A nanobody against translation initiation factor IF-1

The target is IF-1, a small protein that helps start bacterial protein synthesis, here from an unclassified member of Candidatus Peribacteria. The site spans several strands and neighbouring loops, mixing hydrophobic and acidic side chains.

Target sequence, possibly a single domain: MAKDVIELIGIVEESFPNATFRIRILSPEAKDHELLCHLAGRMRVYRVHILPGDRVKVEMTPYDIQKGRITYRFRSDQKIEFADSPAS

Starting nanobody: EVQLQASGGGFVQPGGSLRLSCAASGSLSSILLVGWFRQAPGKEREFVSAILNLRRPRSYYADSVKGRFTISRDNSKNTVYLQMNSLRAEDTATYYCAPGNSLYNEEDYNYWGQGTQVTVSS

The predicted pose of the binder on its target:
Amino acid sequence: MAKDVIELIGIVEESFPNATFRIRILSPEAKDHELLCHLAGRMRVYRVHILPGDRVKVEMTPYDIQKGRITYRFRSDQKIEFADSPAS
Amino acid sequence: EVQLQASGGGFVQPGGSLRLSCAASGSLSSILLVGWFRQAPGKEREFVSAILNLRRPRSYYADSVKGRFTISRDNSKNTVYLQMNSLRAEDTATYYCAPGNSLYNEEDYNYWGQGTQVTVSS
């Protein structure tokens, strides 16, 4: 099966038990889409702490667009540039 | 809740073309996945096509329609289109569009409208 993965950047809006988070997408590709995401295994191993307001990289597939996987947490002072859209 | 309404069906001869419209009651840009399904009498509803409404959209097709049908969108008109070319008798069905949460699974699409009838007959 070919991989069909969509990488996006989002902001954590809410945290839930079991390292589960509600993420709102910031990337222009799917701006304002919301995902329920789990931490990727390596982030749990390193005990990466995720709080509301954190910016994260997530993976989504078209086979379930309500769910995703958090693969990276940006530092609070880290600049994140998107391909700008005048409509955003 | 944004609702979708299919229209544009009709009678056409084999080899002919039709364009179906799927109009949103609100902003189409808030709907990430729009799918087209069809149902002939006595058959289960089957996947036809879907568009993942990203900034650069991704289009998906059932094998039976690939190369003949084209899905597209116009966010300014809040409408998804299904251009159907080279129509065959087996394309005769009621066509429905709906917002969805997964690509192929009918169970993950909600708020089915009345649909629009497409009849391909000589």
């Amino acid at each position: 099966m070919a991989k069909d993965v969509i990488e996006l950047i989002g902001i954590v809006e809410e945290s839930f038990p079991n390292a589960t988070f509600r993420i709102r997408i910031l990337s222009p590709e799917a701006k304002d889409h919301e995902l329920l995401c789990h931490l990727a295994g390596r982030m749990r191993v390193y005990r990466v702490h995720i709080l509301p307001g954190d910016r994260v990289k997530v993976e989504m597939t078209p086979y379930d667009i309500q769910k995703g996987r958090i693969t990276y947490r940006f530092r609070s002072d880290q600049k994140i540039e998107f391909a700008d859209s005048p409509a955003s | 809740e944004v609702q979708l309404q299919a229209s544009g069906g009709g009678f056409v001869q084999p080899g002919g073309s039709l364009r179906l419209s799927c109009a949103a009651s609100g902003s189409l840009s808030s709907i990430l996945l729009v799918g087209w399904f069809r149902q002939a009498p006595g058959k289960e509803r089957e996947f036809v096509s879907a568009i993942l409404n990203l900034r650069r959209p991704r289009s998906y097709y059932a094998d039976s329609v690939k190369g003949r049908f084209t899905i597209s969108r116009d966010n300014s008109k809040n409408t998804v289109y299904l251009q159907m070319n080279s129509l065959r008798a087996e394309d005769t069905a009621t066509y429905y569009c709906a917002p969805g949460n997964s690509l192929y699974n009918e169970e993950d699409y909600n708020y089915w409208g009345q649909g629009t009838q497409v009849t391909v007959s000589s």

Numbering is sequential along each chain and follows no antibody scheme. All structures and effects on binding described here are computed, with none measured in the laboratory.

In the starting model, binder L32 in CDR1 rests against target H33, M60 and I65. CDR2 meets target D4, I6 and E29, the binder's framework residue Y60 touches target D4 and P62, and CDR3 follows the target loop from P62 to Q66. Each candidate changes binder residues in the parent, the best design so far, and is compared with it.

The first candidate, R55H/S102E, is predicted to impair binding severely. In the parent, binder R55 forms a salt bridge with target E29, and binder S102 grazes target P62, Y63 and D64. The candidate cannot be placed reliably on the target. Removing a positive charge near one acid and adding a negative charge near another may both be costly.

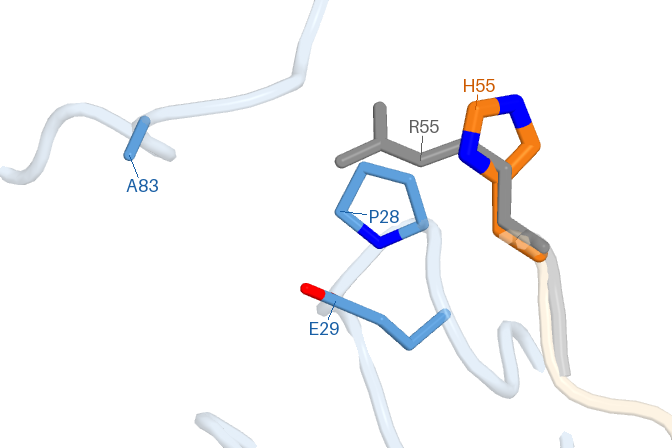
R55H beside target P28, E29 and A83, with the old side chain in gray, the new one in orange and target residues in blue. Here and below, any dashes link polar atoms that lie close in one sampled model; the discussion ignores those that don't recur across predictions.

R56H/L103V is predicted to be beneficial. Binder H56 keeps the arginine's backbone hydrogen bond to target E29, adds a side-chain bond and packs against that glutamate. Binder V103 retains the backbone bond and packing with target P62 but gives up target Y63, whose backbone gains a hydrogen bond with binder S102. The fuller engagement of E29 is a plausible cause, although either change could contribute. This candidate becomes the parent.

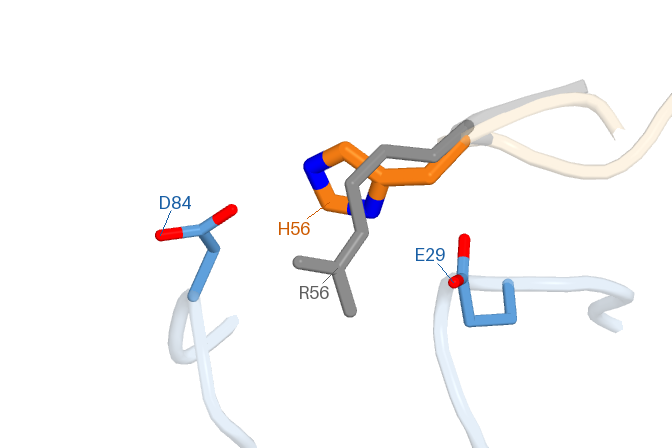
R56H beside target E29 and D84.

H56N/V103L is predicted to be deleterious. Binder N56 only brushes target E29, losing the histidine's hydrogen bonds and packing. The restored leucine reaches target Y63 again, but binder S102 loses its bond there and binder L33 leaves target I65. The reversal supports the parent's pairing of histidine and valine without separating their contributions.

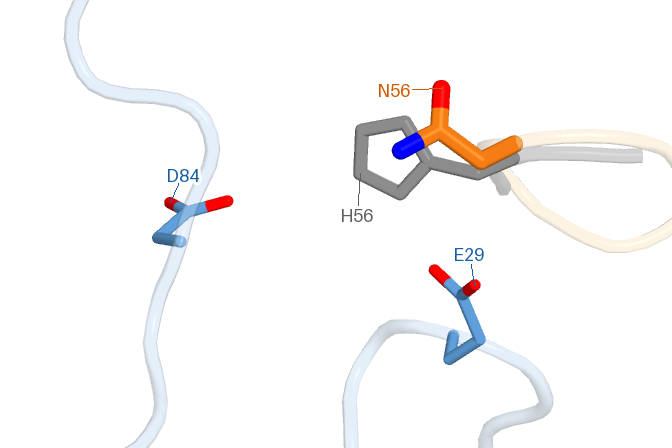
H56N beside target E29 and D84.

For L32Q/S102V, the predicted effect is strongly deleterious. No dependable complex emerges, so only the parent's contacts offer clues. Glutamine brings a polar amide to where leucine lies against target H33, M60 and I65, and valine lacks the hydroxyl that bonds to the backbone of target Y63.

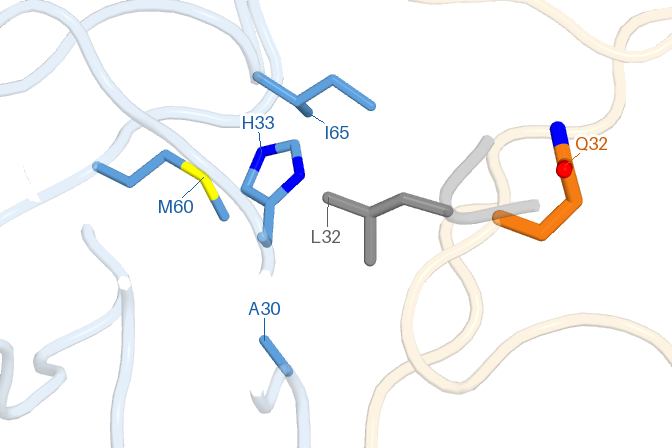
L32Q among target A30, H33, M60 and I65.

L54I/N101Q is predicted to impair binding greatly, leaving the nanobody's position uncertain. In the parent, binder L54 packs against target I6 and E29, while binder N101 pairs its backbone with target I65 and touches target Q66. Both changes preserve chemical character, which suggests that branching or length matters at one or both positions.

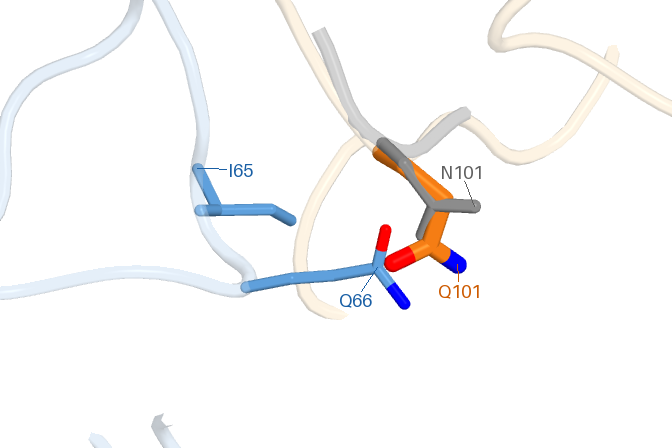
N101Q next to target I65 and Q66.

The candidate H56K/N101P/Y104R is predicted to be highly deleterious and gives no trustworthy arrangement. Proline has no amide hydrogen and restricts the backbone just where it pairs with target I65. The other changes remove the histidine ring from target E29 and the tyrosine ring from target Y63, putting separate parts of the interface at risk together.

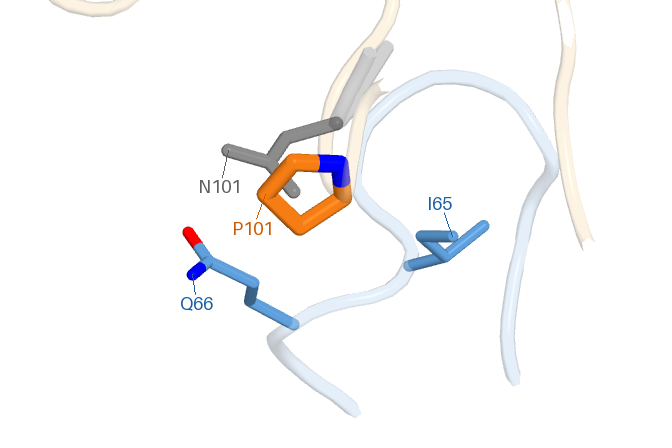
N101P next to target I65 and Q66.

With L52V/L54M/V103L, predicted binding is sharply impaired, and the new contacts cannot be read with confidence. Binder L52 and L54 both lie against target I6 in the parent. Shortening one and making the other more flexible may spoil that fit, even though both stay hydrophobic. The return to leucine beside target P62 may add to the cost.

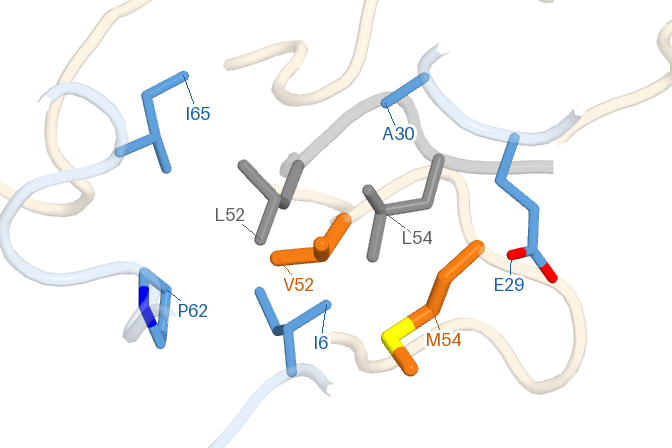
L54M and L52V with target I6, E29, A30, P62 and I65.

L32Y/L52Q/S102N is predicted to be strongly deleterious, with no settled placement on the target. Tyrosine may be too bulky beside target H33, M60 and I65, and glutamine is a polar partner for hydrophobic target I6. Asparagine may also fail to reproduce the serine's bond to the backbone of target Y63.

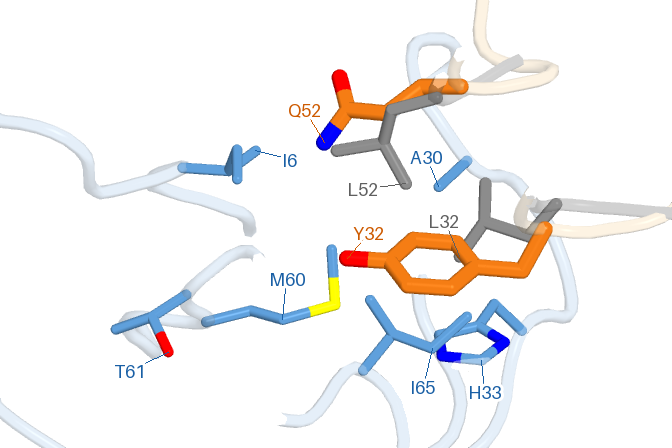
L32Y and L52Q, laid onto the parent's pose, near target I6, H33, M60 and I65.

A large impairment of binding is predicted for H56P/Y104L. The complex is too uncertain to inspect, but proline can donate neither a backbone nor a side-chain hydrogen bond to target E29. Leucine, meanwhile, replaces the aromatic ring that meets target Y63 in the parent.

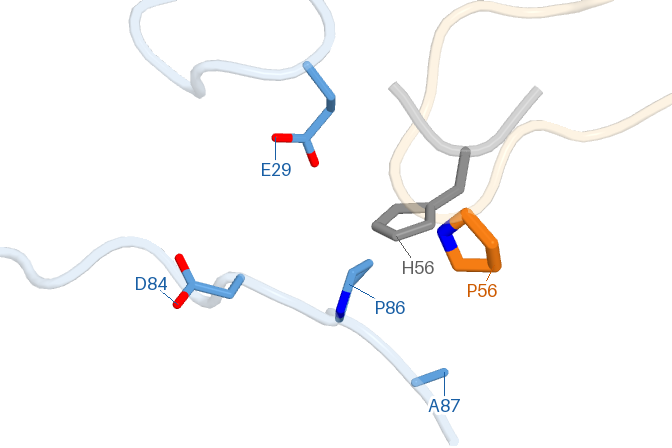
H56P near target E29, D84, P86 and A87.

R58M/V103M is predicted to impair binding severely. In the parent, binder R58 forms a salt bridge with target D4, bonds to the backbone of target V5 and lies against target I6. Methionine could imitate that packing but neither polar interaction. With no reliable model of the complex, the role of the longer side chain beside target P62 remains open.

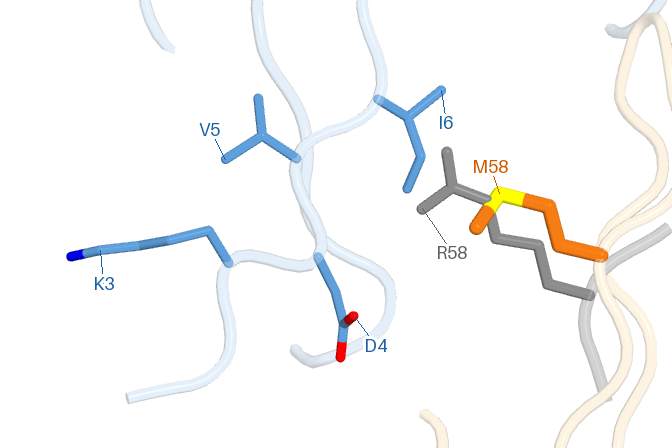
R58M alongside target K3, D4, V5 and I6.

L52I/N101L/D108E is predicted to be deleterious. Binder I52 contacts target P62 in place of I6, and binder R55 and H56 lose hydrogen bonds to target E29. Binder L101 keeps the backbone bond to target I65 and adds packing there, while binder position 108 has no lasting contact before or after. The loosening of CDR2 appears to outweigh the added contact in CDR3.

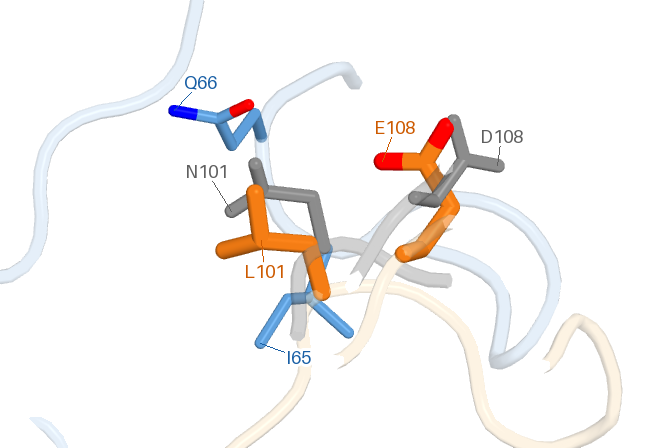
N101L and D108E, shown with target I65 and Q66.

For R58P/N101D, the prediction is strongly deleterious, and no binding mode stands out. Proline removes the arginine side chain that engages target D4, V5 and I6, and may distort the backbone. Aspartate keeps roughly the asparagine's shape but brings a negative charge toward the loop carrying target D64.

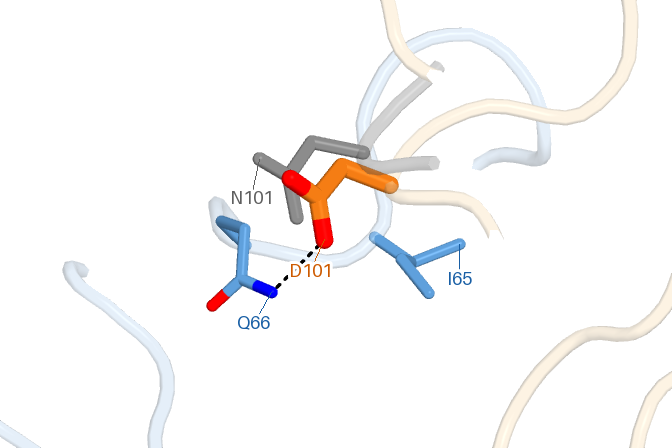
N101D next to target I65 and Q66.

L32K/N101S/S102M is predicted to impair binding. Binder K32 still touches target H33 but loses target M60 and I65, and I65 exchanges its contact with binder L33 for one with binder L52. Binder S101 preserves the asparagine's contacts, while binder M102 trades a hydrogen bond for packing against target Y63 and D64. A charge beside the hydrophobic patch or extra bulk in CDR3 could be responsible.

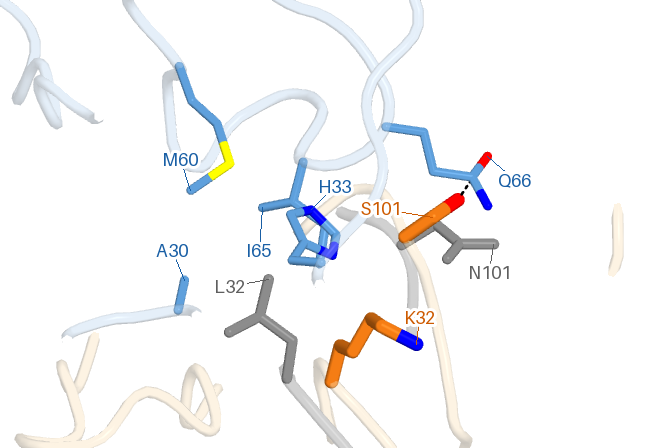
N101S and L32K with target A30, H33, M60, I65 and Q66.

R55K/R58G/Y104R is predicted to be highly deleterious and yields no credible complex. The parent's R55 packs against target P28, E29 and D84, bonds to E29 through its backbone and forms a salt bridge with D84. Lysine keeps the charge but lacks the flat guanidinium group. The accompanying changes take away the charged partner of target D4 and the aromatic partner of target Y63, so the loss may have several sources.

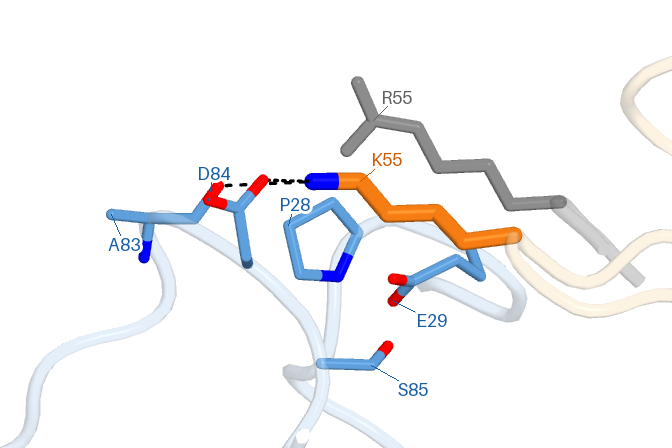
R55K near target P28, E29 and D84.

With L33F/L54W, binding is predicted to be greatly impaired. The parent's L33 touches target I65, and its L54 touches target I6 and E29. Large aromatic rings may crowd these contacts, though the candidate's placement is too doubtful to show it.

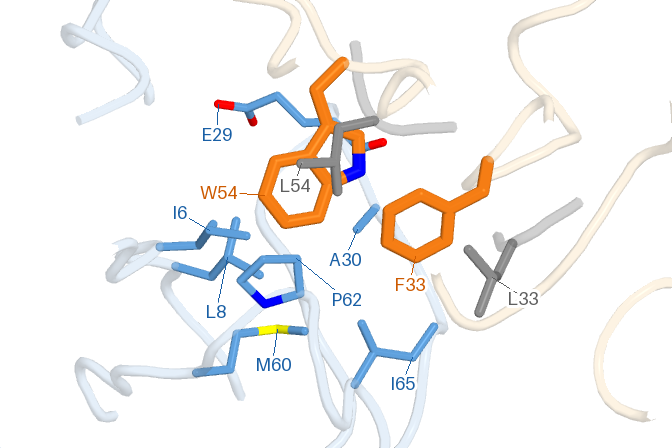
L54W and L33F among target I6, E29, M60, P62 and I65.

L32M/N101T is predicted to improve binding. Binder M32 keeps target H33 and I65 but loses target M60. Binder T101, like asparagine, pairs its backbone with target I65 and packs against target Q66. These contacts do not explain the gain, and neither change is tested alone. Both are carried into the new parent.

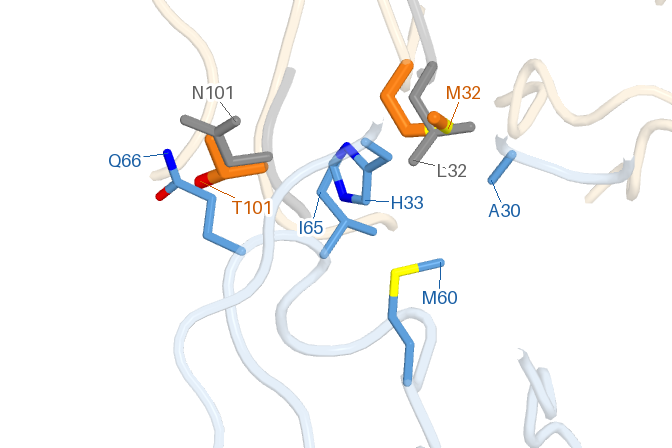
L32M and N101T with target A30, H33, M60, I65 and Q66.

The candidate L33I/L52R/R55V is predicted to be strongly deleterious and cannot be positioned with confidence. In this parent, binder L33 and L52 only skim the target, while binder R55 packs against target P28 and E29 and pairs its backbone with E29. Valine may be too short to keep that packing, and the new arginine brings bulk and charge near hydrophobic target I6 and I65.

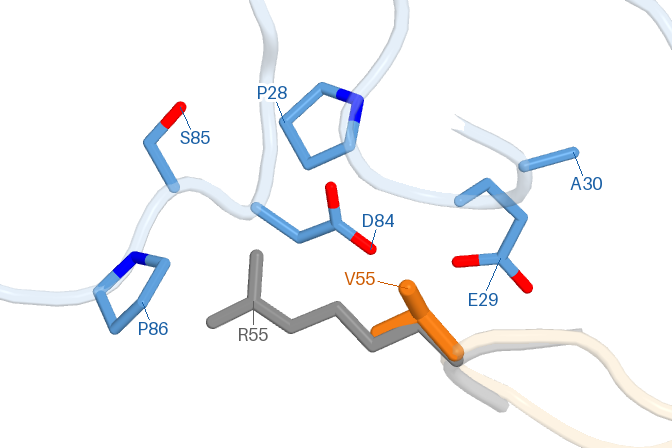
R55V, laid onto the parent's pose, near target P28, E29, A30 and D84.

N53L/S102A/E106A is predicted to be beneficial. Binder A102 packs against target Y63 in place of the serine's hydrogen bond, so that bond appears dispensable. Binder L52 gains contact with target I65 as binder M32 loses it. Binder positions 53 and 106 make no persistent contact before or after, and any effect they have may come through loop shape or reduced negative charge near an acidic site. All three changes are kept.

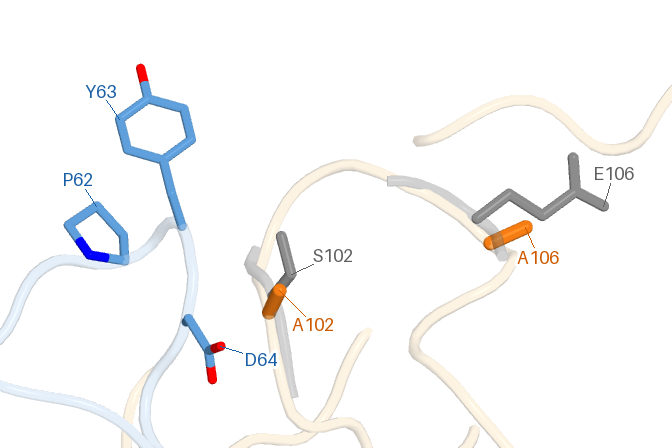
S102A and E106A, shown with target P62, Y63 and D64.

This last candidate is the best design overall, carrying L32M/N53L/R56H/N101T/S102A/L103V/E106A. It is predicted to bind far better than the starting nanobody, and its interface is modelled with moderate confidence.

Final sequence: EVQLQASGGGFVQPGGSLRLSCAASGSLSSIMLVGWFRQAPGKEREFVSAILLLRHPRSYYADSVKGRFTISRDNSKNTVYLQMNSLRAEDTATYYCAPGTAVYNAEDYNYWGQGTQVTVSS

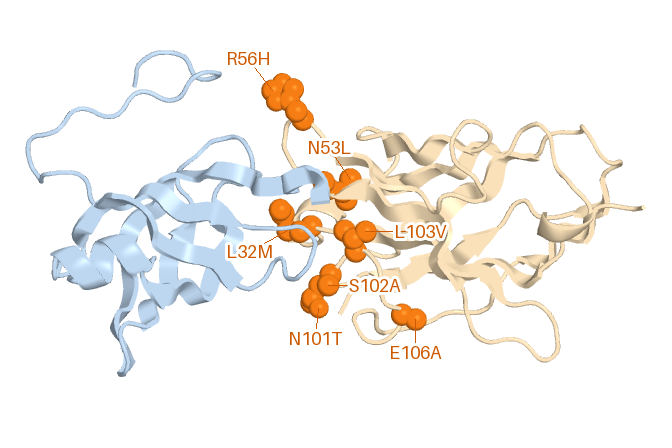
The whole final complex, with the target in pale blue, the binder in pale orange and side chains that differ from the start as orange spheres.

The predictions favor a binder that offers polar partners to the target's acids and moderately sized hydrophobic side chains to the surface between them. In CDR2, this means arginine at 58 for target D4 and V5, arginine at 55 and histidine at 56 around target E29, and leucines at 52 and 54 for target I65 and I6. In CDR1, it means methionine at 32 against target H33 and leucine at 33 against target I65. Binder Y60, never varied, covers target D4 and P62.

Along CDR3, the predictions favor compact residues that preserve backbone pairing with target I65 and P62: threonine at 101, alanine at 102 and valine at 103, followed by tyrosine at 104 against target Y63. They disfavor candidates that put proline at binder positions 56, 58 or 101, acids at 101 or 102, or polar or bulky aromatic groups at the hydrophobic contacts of CDR1 and CDR2, as well as those that replace binder R55 or R58. Because every candidate combines changes, these preferences are better supported as combinations than as rules for single positions.